# Designing a minibinder against a barstar domain

An aspartate on a helix of our target meets the very start of a binder helix and accepts hydrogen bonds from its backbone. The target is a barstar (barnase inhibitor) domain-containing protein from Bacillota, and the binder is a helical miniprotein of 75 residues. Every structure here is predicted, and every effect on binding comes from a computed interface score rather than an experiment.

Here is the target: MEERQIVLDFTGCKYITEVHWRIRDTFHFPGFYGENLDALWDMGCDYIGSWKPETTTAIIIRGVYQLPKDIREYFLDKIMGVFYDIENFYKDFKIKVRFKIKD

Here is the starting binder: SRETFRELGRFMLVRFPERLRQTGDPREAARQLQFEFFRQVAGSLSDAEIERIVADMLEHSAANRALIRLLARLA

Predicted complex (target, then binder):
Amino acid sequence: MEERQIVLDFTGCKYITEVHWRIRDTFHFPGFYGENLDALWDMGCDYIGSWKPETTTAIIIRGVYQLPKDIREYFLDKIMGVFYDIENFYKDFKIKVRFKIKD
Amino acid sequence: SRETFRELGRFMLVRFPERLRQTGDPREAARQLQFEFFRQVAGSLSDAEIERIVADMLEHSAANRALIRLLARLA
Repeated sequence: MEERQIVLDFTGCKYITEVHWRIRDTFHFPGFYGENLDALWDMGCDYIGSWKPETTTAIIIRGVYQLPKDIREYFLDKIMGVFYDIENFYKDFKIKVRFKIKD
Repeated sequence: SRETFRELGRFMLVRFPERLRQTGDPREAARQLQFEFFRQVAGSLSDAEIERIVADMLEHSAANRALIRLLARLA
């Protein structure tokens, strides 16, 4: 059983734009990434999952609880909501994508 | 809406293998099925408006590109 692990690390981020830049860079979104929830959904569906059979993609998210309070709350409420919707998108095709915060 | 897109995905999942066999082309199979979906669920839109929406999704939506790629692999 193969698992593709990706680390998404927000350590040192102080602003929401830096959170978006870490996401862009980690998943290799194109440079025109719009840094909003709709763009995150659109790019995330294409760039996060794997097309290889029998591969689980596990995204290990770090540095969330050291984010400034307002940014942490936005991340947990809104950005994680998009990530869970991406999990469900792939689940409809029986492809496993998992997001897990490990702070 | 993300929920509507997932409904589109499920609609296409059931129908894509046969449509791909008929058309021979994943993009054309997707165009036809996406038109049919929006015609059923968006009764206030004209055929021309639906055609523009589907054409825009095919050209500009990364999520739509991912959907078509997944459907083609599963067919």

That aspartate is D42. Around it, the target offers the acidic D46, D85 and D92 and the aromatic W41, W51, F89, Y90 and F93. The binder faces them with helices 1 and 4. We compare each design with the parent, meaning the best design so far, and all substitutions are in the binder.

1. We begin with R2E and R65I. On helix 1, R2 lies against the target's W41 and forms a salt bridge with D85, while R65 on helix 4 pairs with D46. The modelled interface deteriorates sharply, and we keep the starting binder. No reliable bound arrangement emerges, plausibly because both salt bridges are forfeited and a glutamate would face an aspartate.

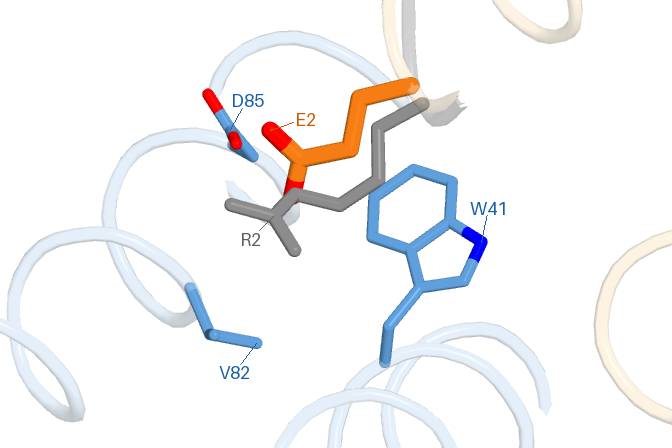
R2E beside target W41, V82 and D85, with the old side chain gray, the new one orange and the target's residues blue. Only one of the repeated predictions is pictured each time, with dashes for its possible hydrogen bonds; the discussion ignores those that don't recur across predictions.

2. Next come L70I and L74V, both on helix 4. L70 sits among the target's W51, F89, Y90 and F93, and L74 touches F93. The modelled interface improves greatly, and both substitutions are carried forward. I70 keeps F89, Y90 and F93 but trades W51 for I95, while V74 only grazes target P53. Binder R69 also leaves W51, and R73 loses its hydrogen bond there. Isoleucine may fit this hydrophobic patch better, though we cannot credit either substitution alone.

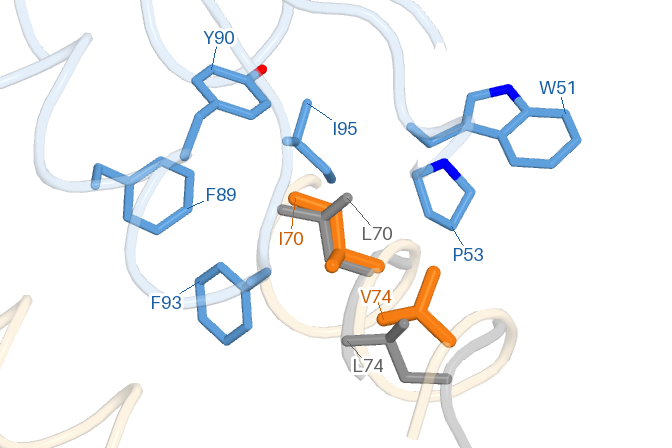
L70I and L74V with target W51, P53, F89, Y90, F93 and I95.

3. Now R2E is paired with A62Y. R2 meets the target's W41 and D85; A62, opening helix 4, nestles against D42, M43 and D46 and hydrogen-bonds to D42 through its backbone. This design is far inferior by the score. Its placement is uncertain, and charge repulsion or a crowded tyrosine could each be responsible.

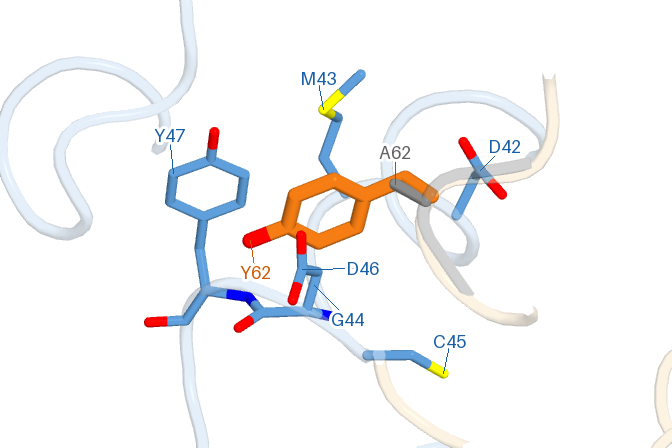
A62Y with target D42, M43, D46 and Y47.

4. R2I and R69I replace arginines that form salt bridges with the target's D85 and D46, respectively. The modelled interface deteriorates badly. I2 still touches W41 and D85, and both I69 and I70 reach target W51, but those salt bridges are gone. Hydrophobic contact seems a poor exchange for charge pairing here.

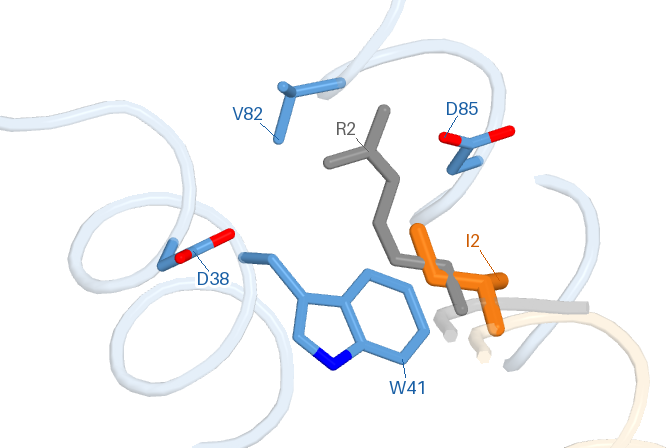
R2I with target D38, W41, V82 and D85.

5. Consider S61Y and A66P. S61, in the loop before helix 4, hydrogen-bonds to the target's D42, and A66 rests against D46. By the score, the result is far inferior, and the binder finds no convincing position. Proline probably disturbs helix 4, while tyrosine is likely too long to reproduce serine's bond.

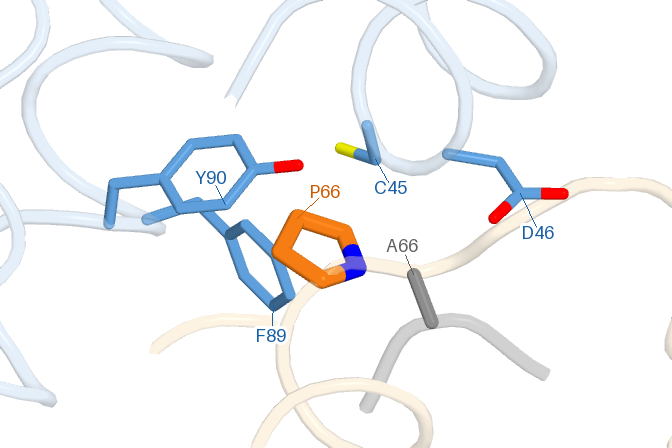
A66P with target C45, D46, F89 and Y90.

6. F5Y and L67Y put a tyrosine on each contacting helix. F5 lies against the target's W41 and F89, and L67 against F89 and F93. We see a steep deterioration of the modelled interface, with no trustworthy complex to inspect. Burying hydroxyl groups among these rings may be costly, as may the extra bulk at position 67.

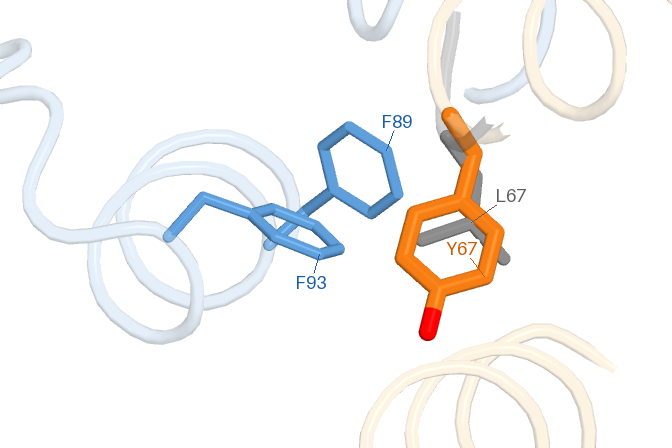
L67Y with target F89 and F93.

7. This design combines R6Q with A63V. R6 touches the target's N88 and F89 and pairs with D92; A63 touches D42 and C45, its backbone hydrogen-bonding to D42. The modelled interface deteriorates greatly. Q6 keeps F89 and bonds to the backbone of D85, but the salt bridge is lost. V63 reaches W41 and F89 while giving up the bond to the D42 backbone, and binder A62 leaves target M43. The polar losses probably outweigh the gains.

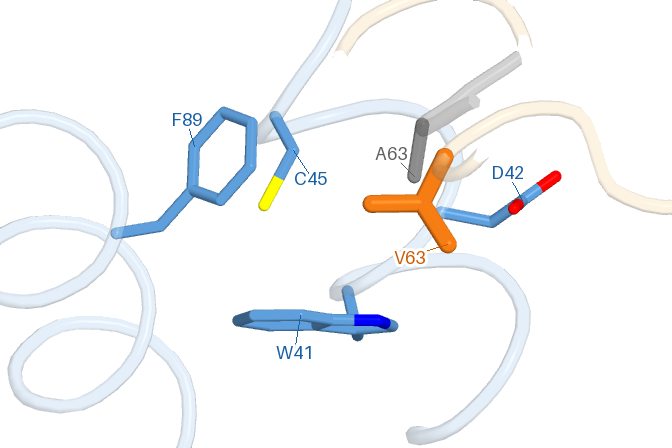
A63V with target W41, D42, C45 and F89.

8. With F5L and A62R, we change the ring beside the target's W41 and F89 and the alanine beside D42, M43 and D46. The design is much inferior by the score, and its docking is unresolved. Arginine complements the nearby acids but may not fit, and leucine may fill the ring's space poorly.

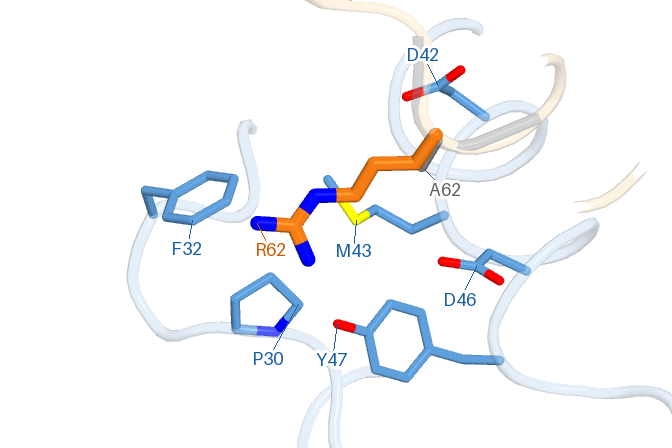
A62R with target D42, M43, D46 and Y47.

9. R10K and R65K both swap arginine for lysine. R10, on helix 1, forms a salt bridge with the target's D92, whereas R65 only brushes D46 in this parent. The modelled interface deteriorates. K10 touches D92 without the bridge, K65 makes no lasting contact, and binder R6 leaves target F89. Charge alone seems insufficient, and arginine's reach and broad tip may matter.

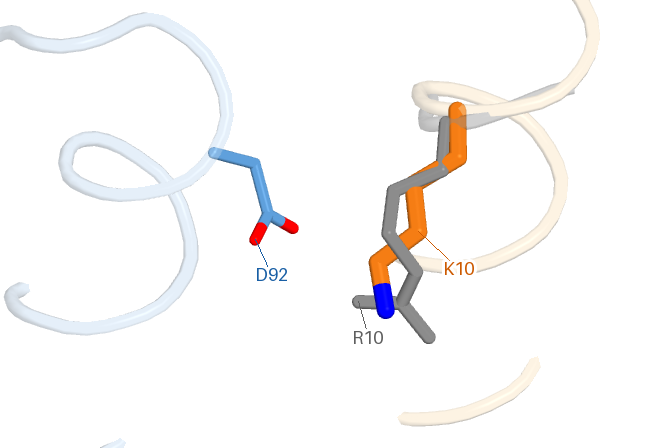
R10K with target D92.

10. Take R2S together with I70L, which restores the original leucine. R2 engages the target's W41 and D85, and I70 contacts F89, Y90, F93 and I95. The score rates this design far inferior, and no dependable complex is predicted. Since the starting binder docks with L70, we may suspect the short, neutral serine, although the reversal could contribute.

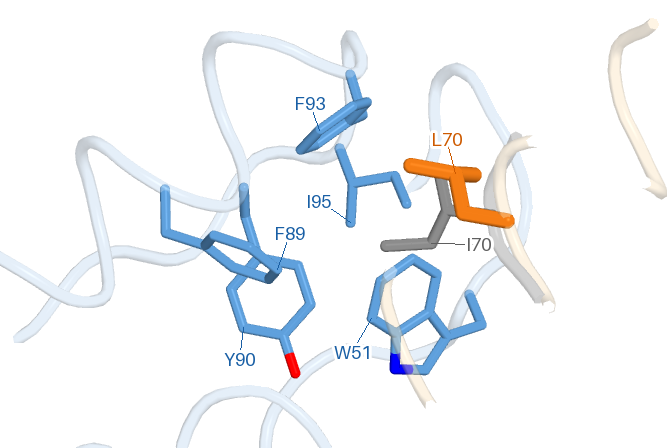
I70L with target W51, F89, Y90, F93 and I95.

11. A66K and V74D both fall on helix 4, where A66 touches the target's D46 and V74 skims P53. The design is inferior by the score. Yet K66 lies along C45, D46, W51 and Y90, hydrogen-bonding to Y90 and the backbones of D46 and G49. Binder D74 has no steady partner, R69 and I70 pick up target W51, and R69 loses its salt bridge with D46. That loss, or the added negative charge near an acidic target, may outweigh lysine's contacts.

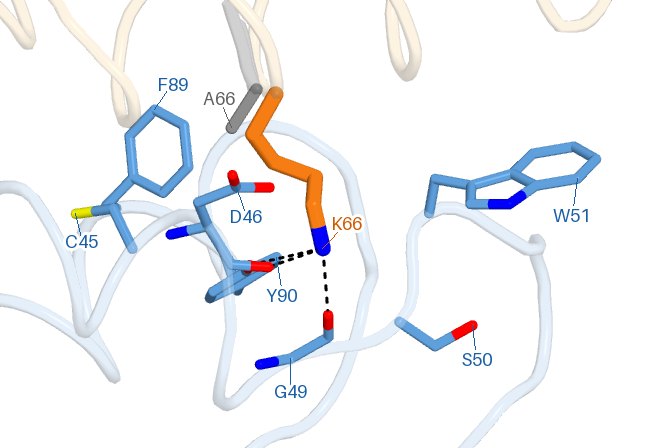
A66K with target C45, D46, G49, W51 and Y90.

12. Here F5L accompanies R73Y. F5 contacts the target's W41 and F89, and R73, late in helix 4, leans on W51. The modelled interface deteriorates. L5 keeps both partners, Y73 spreads over target W51, K52 and P53 and hydrogen-bonds to E54, and binder R69 and I70 gain W51. However, binder L67 loses F89. Looser packing there is a possible cause, but the contacts give no clear explanation.

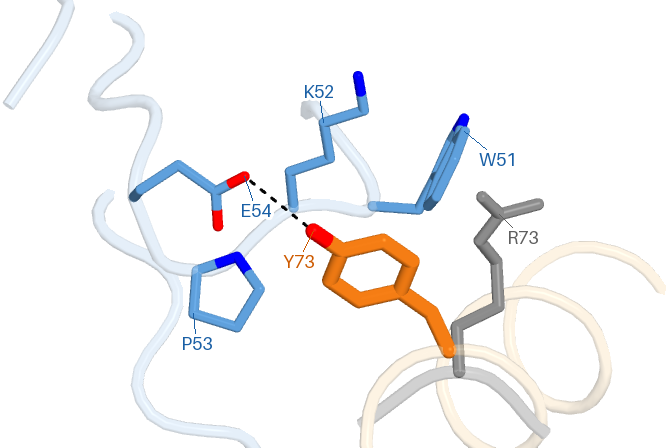
R73Y with target W51, K52, P53 and E54.

13. F5I and R6F alter neighbours on helix 1. F5 meets the target's W41 and F89, while R6 touches N88 and F89 and pairs with D92. This design proves far inferior by the score and cannot be placed with confidence. Phenylalanine cannot supply the salt bridge, and isoleucine probably covers the target's rings less well.

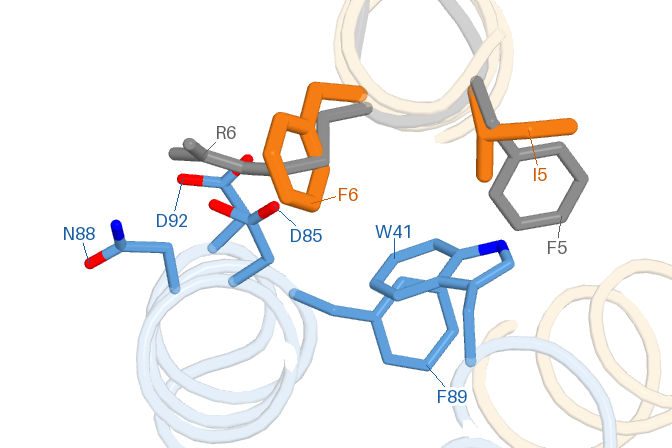
F5I and R6F with target W41, D85, N88, F89 and D92.

14. We turn to F5M and M57Y. F5 sits against the target's W41 and F89, whereas M57, on helix 3, has no regular target contact. The modelled interface deteriorates severely. M5 retains only W41, binder R6 and L67 also lose F89, and Y57 stays off the interface. The ring at position 5 may organize the packing around F89, though an indirect effect of Y57 remains possible.

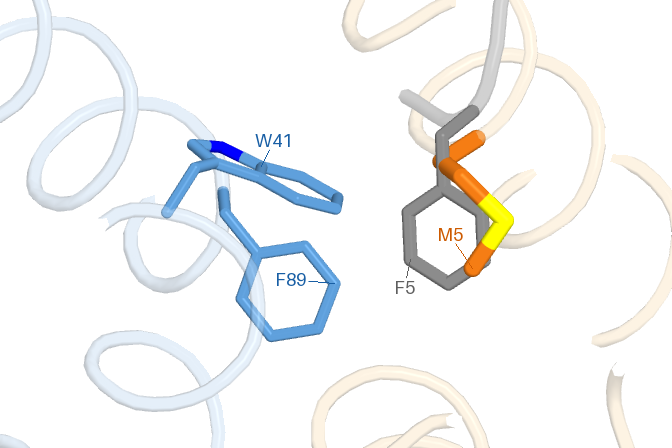
F5M with target W41 and F89.

15. R10Y and A66V replace an arginine paired with the target's D92 and an alanine adjoining D46. By the score, this is far inferior to the parent, and the binding geometry is uncertain. Removing the salt bridge is one likely cost; valine, which branches near the backbone, may also sit awkwardly in the helix.

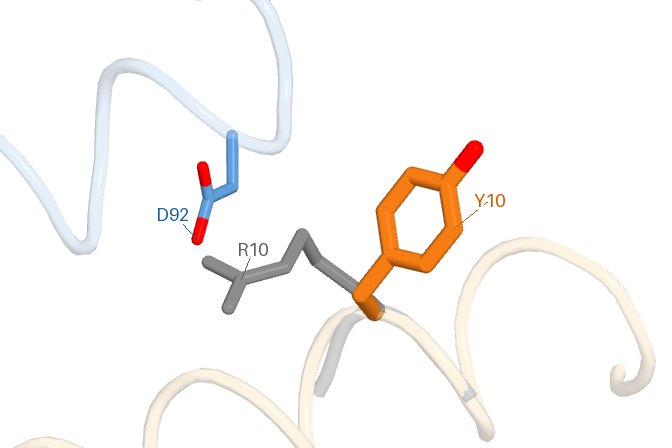
R10Y with target D92.

16. A62S and A63K change the start of helix 4. Both alanines hydrogen-bond through their backbones to the target's D42, with A62 also touching M43 and D46, and A63 touching C45. The modelled interface improves, and this becomes the parent. The backbone bonds survive. S62 gives up M43 but hydrogen-bonds to D46, while K63 reaches W41 and adds a salt bridge with D42. Together, they appear to satisfy the acids without dislodging the helix.

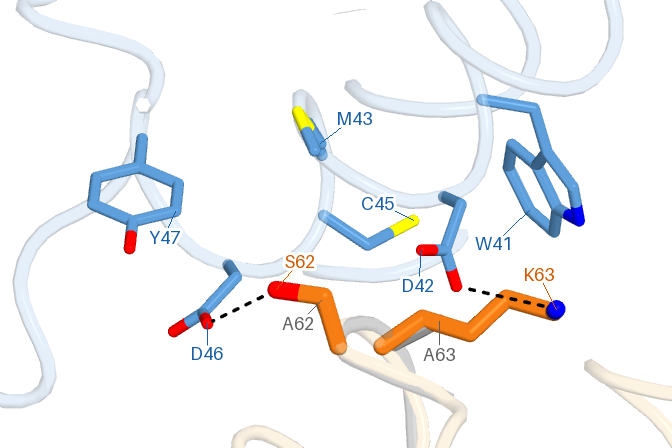
A62S and A63K with target W41, D42, M43, C45 and D46.

17. Now we have R6Q with L67V. R6 touches the target's N88 and F89 and bridges to D92, and L67 rests on F89 and F93. The modelled interface deteriorates sharply, leaving no well-defined complex. Glutamine lacks the charge to pair with D92, and valine may be too short to reach the rings.

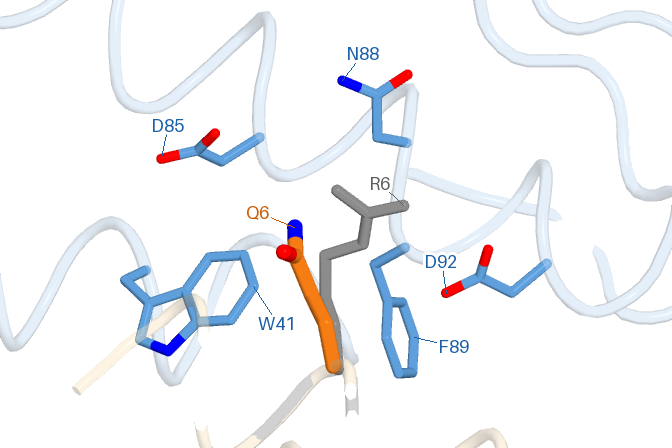
R6Q with target D85, N88, F89 and D92.

18. F5I is joined by K63Q. F5 contacts the target's W41 and F89, and K63 lies along W41 and C45 while pairing with D42. The design is far inferior by the score. I5 holds only W41, and Q63 keeps the backbone bonds and gains F89 but lacks the salt bridge. Binder A66 and I70 gain target W51, with I70 losing Y90. The missing ring and the missing charge may both contribute.

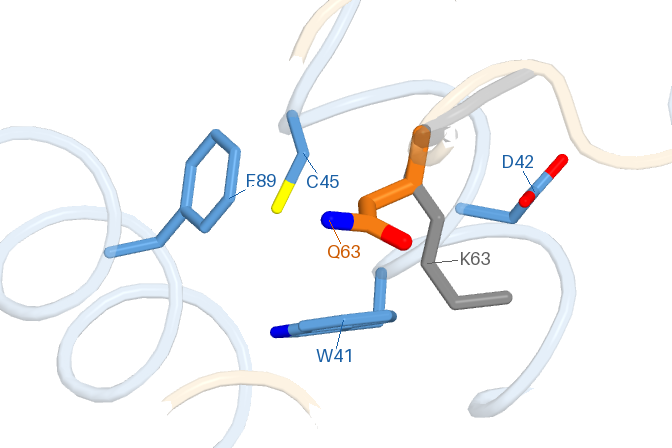
K63Q with target W41, D42, C45 and F89.

The best is design 16, carrying A62S, A63K, L70I and L74V. It is far superior to the start by the score, and its interface is confidently predicted.

Here is its sequence: SRETFRELGRFMLVRFPERLRQTGDPREAARQLQFEFFRQVAGSLSDAEIERIVADMLEHSSKNRALIRILARVA

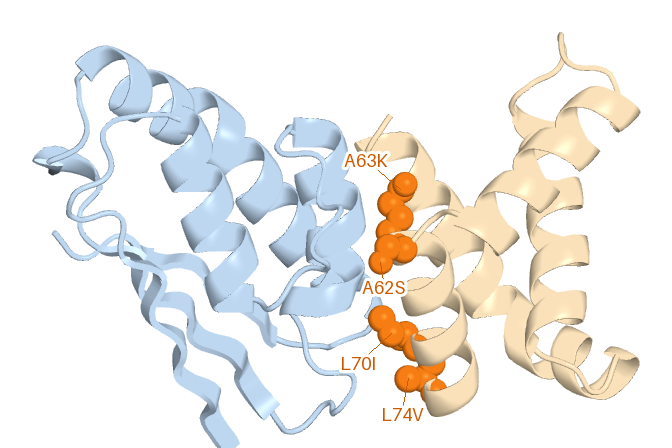
The final complex, with the target pale blue, the binder pale orange and the side chains that differ from the start as orange spheres.

So what does this target want? Because the substitutions come in pairs, preferences at single positions are inferences. On binder helix 1, the predictions favor arginine at 2 for target D85, arginines at 6 and 10 for D92, and phenylalanine at 5 against W41 and F89. At the entry to helix 4, they favor serines at 61 and 62 and lysine at 63, engaging target D42 and D46 with the backbone bonds intact. Further along, they favor a small alanine at 66, arginine at 69 for D46, and leucine at 67 and isoleucine at 70 on the aromatic patch, accompanied by valine at 74.

The predictions argue against adding acidic residues, exchanging salt bridges for hydrophobic contact, crowding positions 61, 62 and 66, or putting proline within helix 4. Extra contact with target W51 repeatedly fails to rescue a design, so the modelled preference is for a binder that keeps the target's aspartates paired and its F89 closely covered.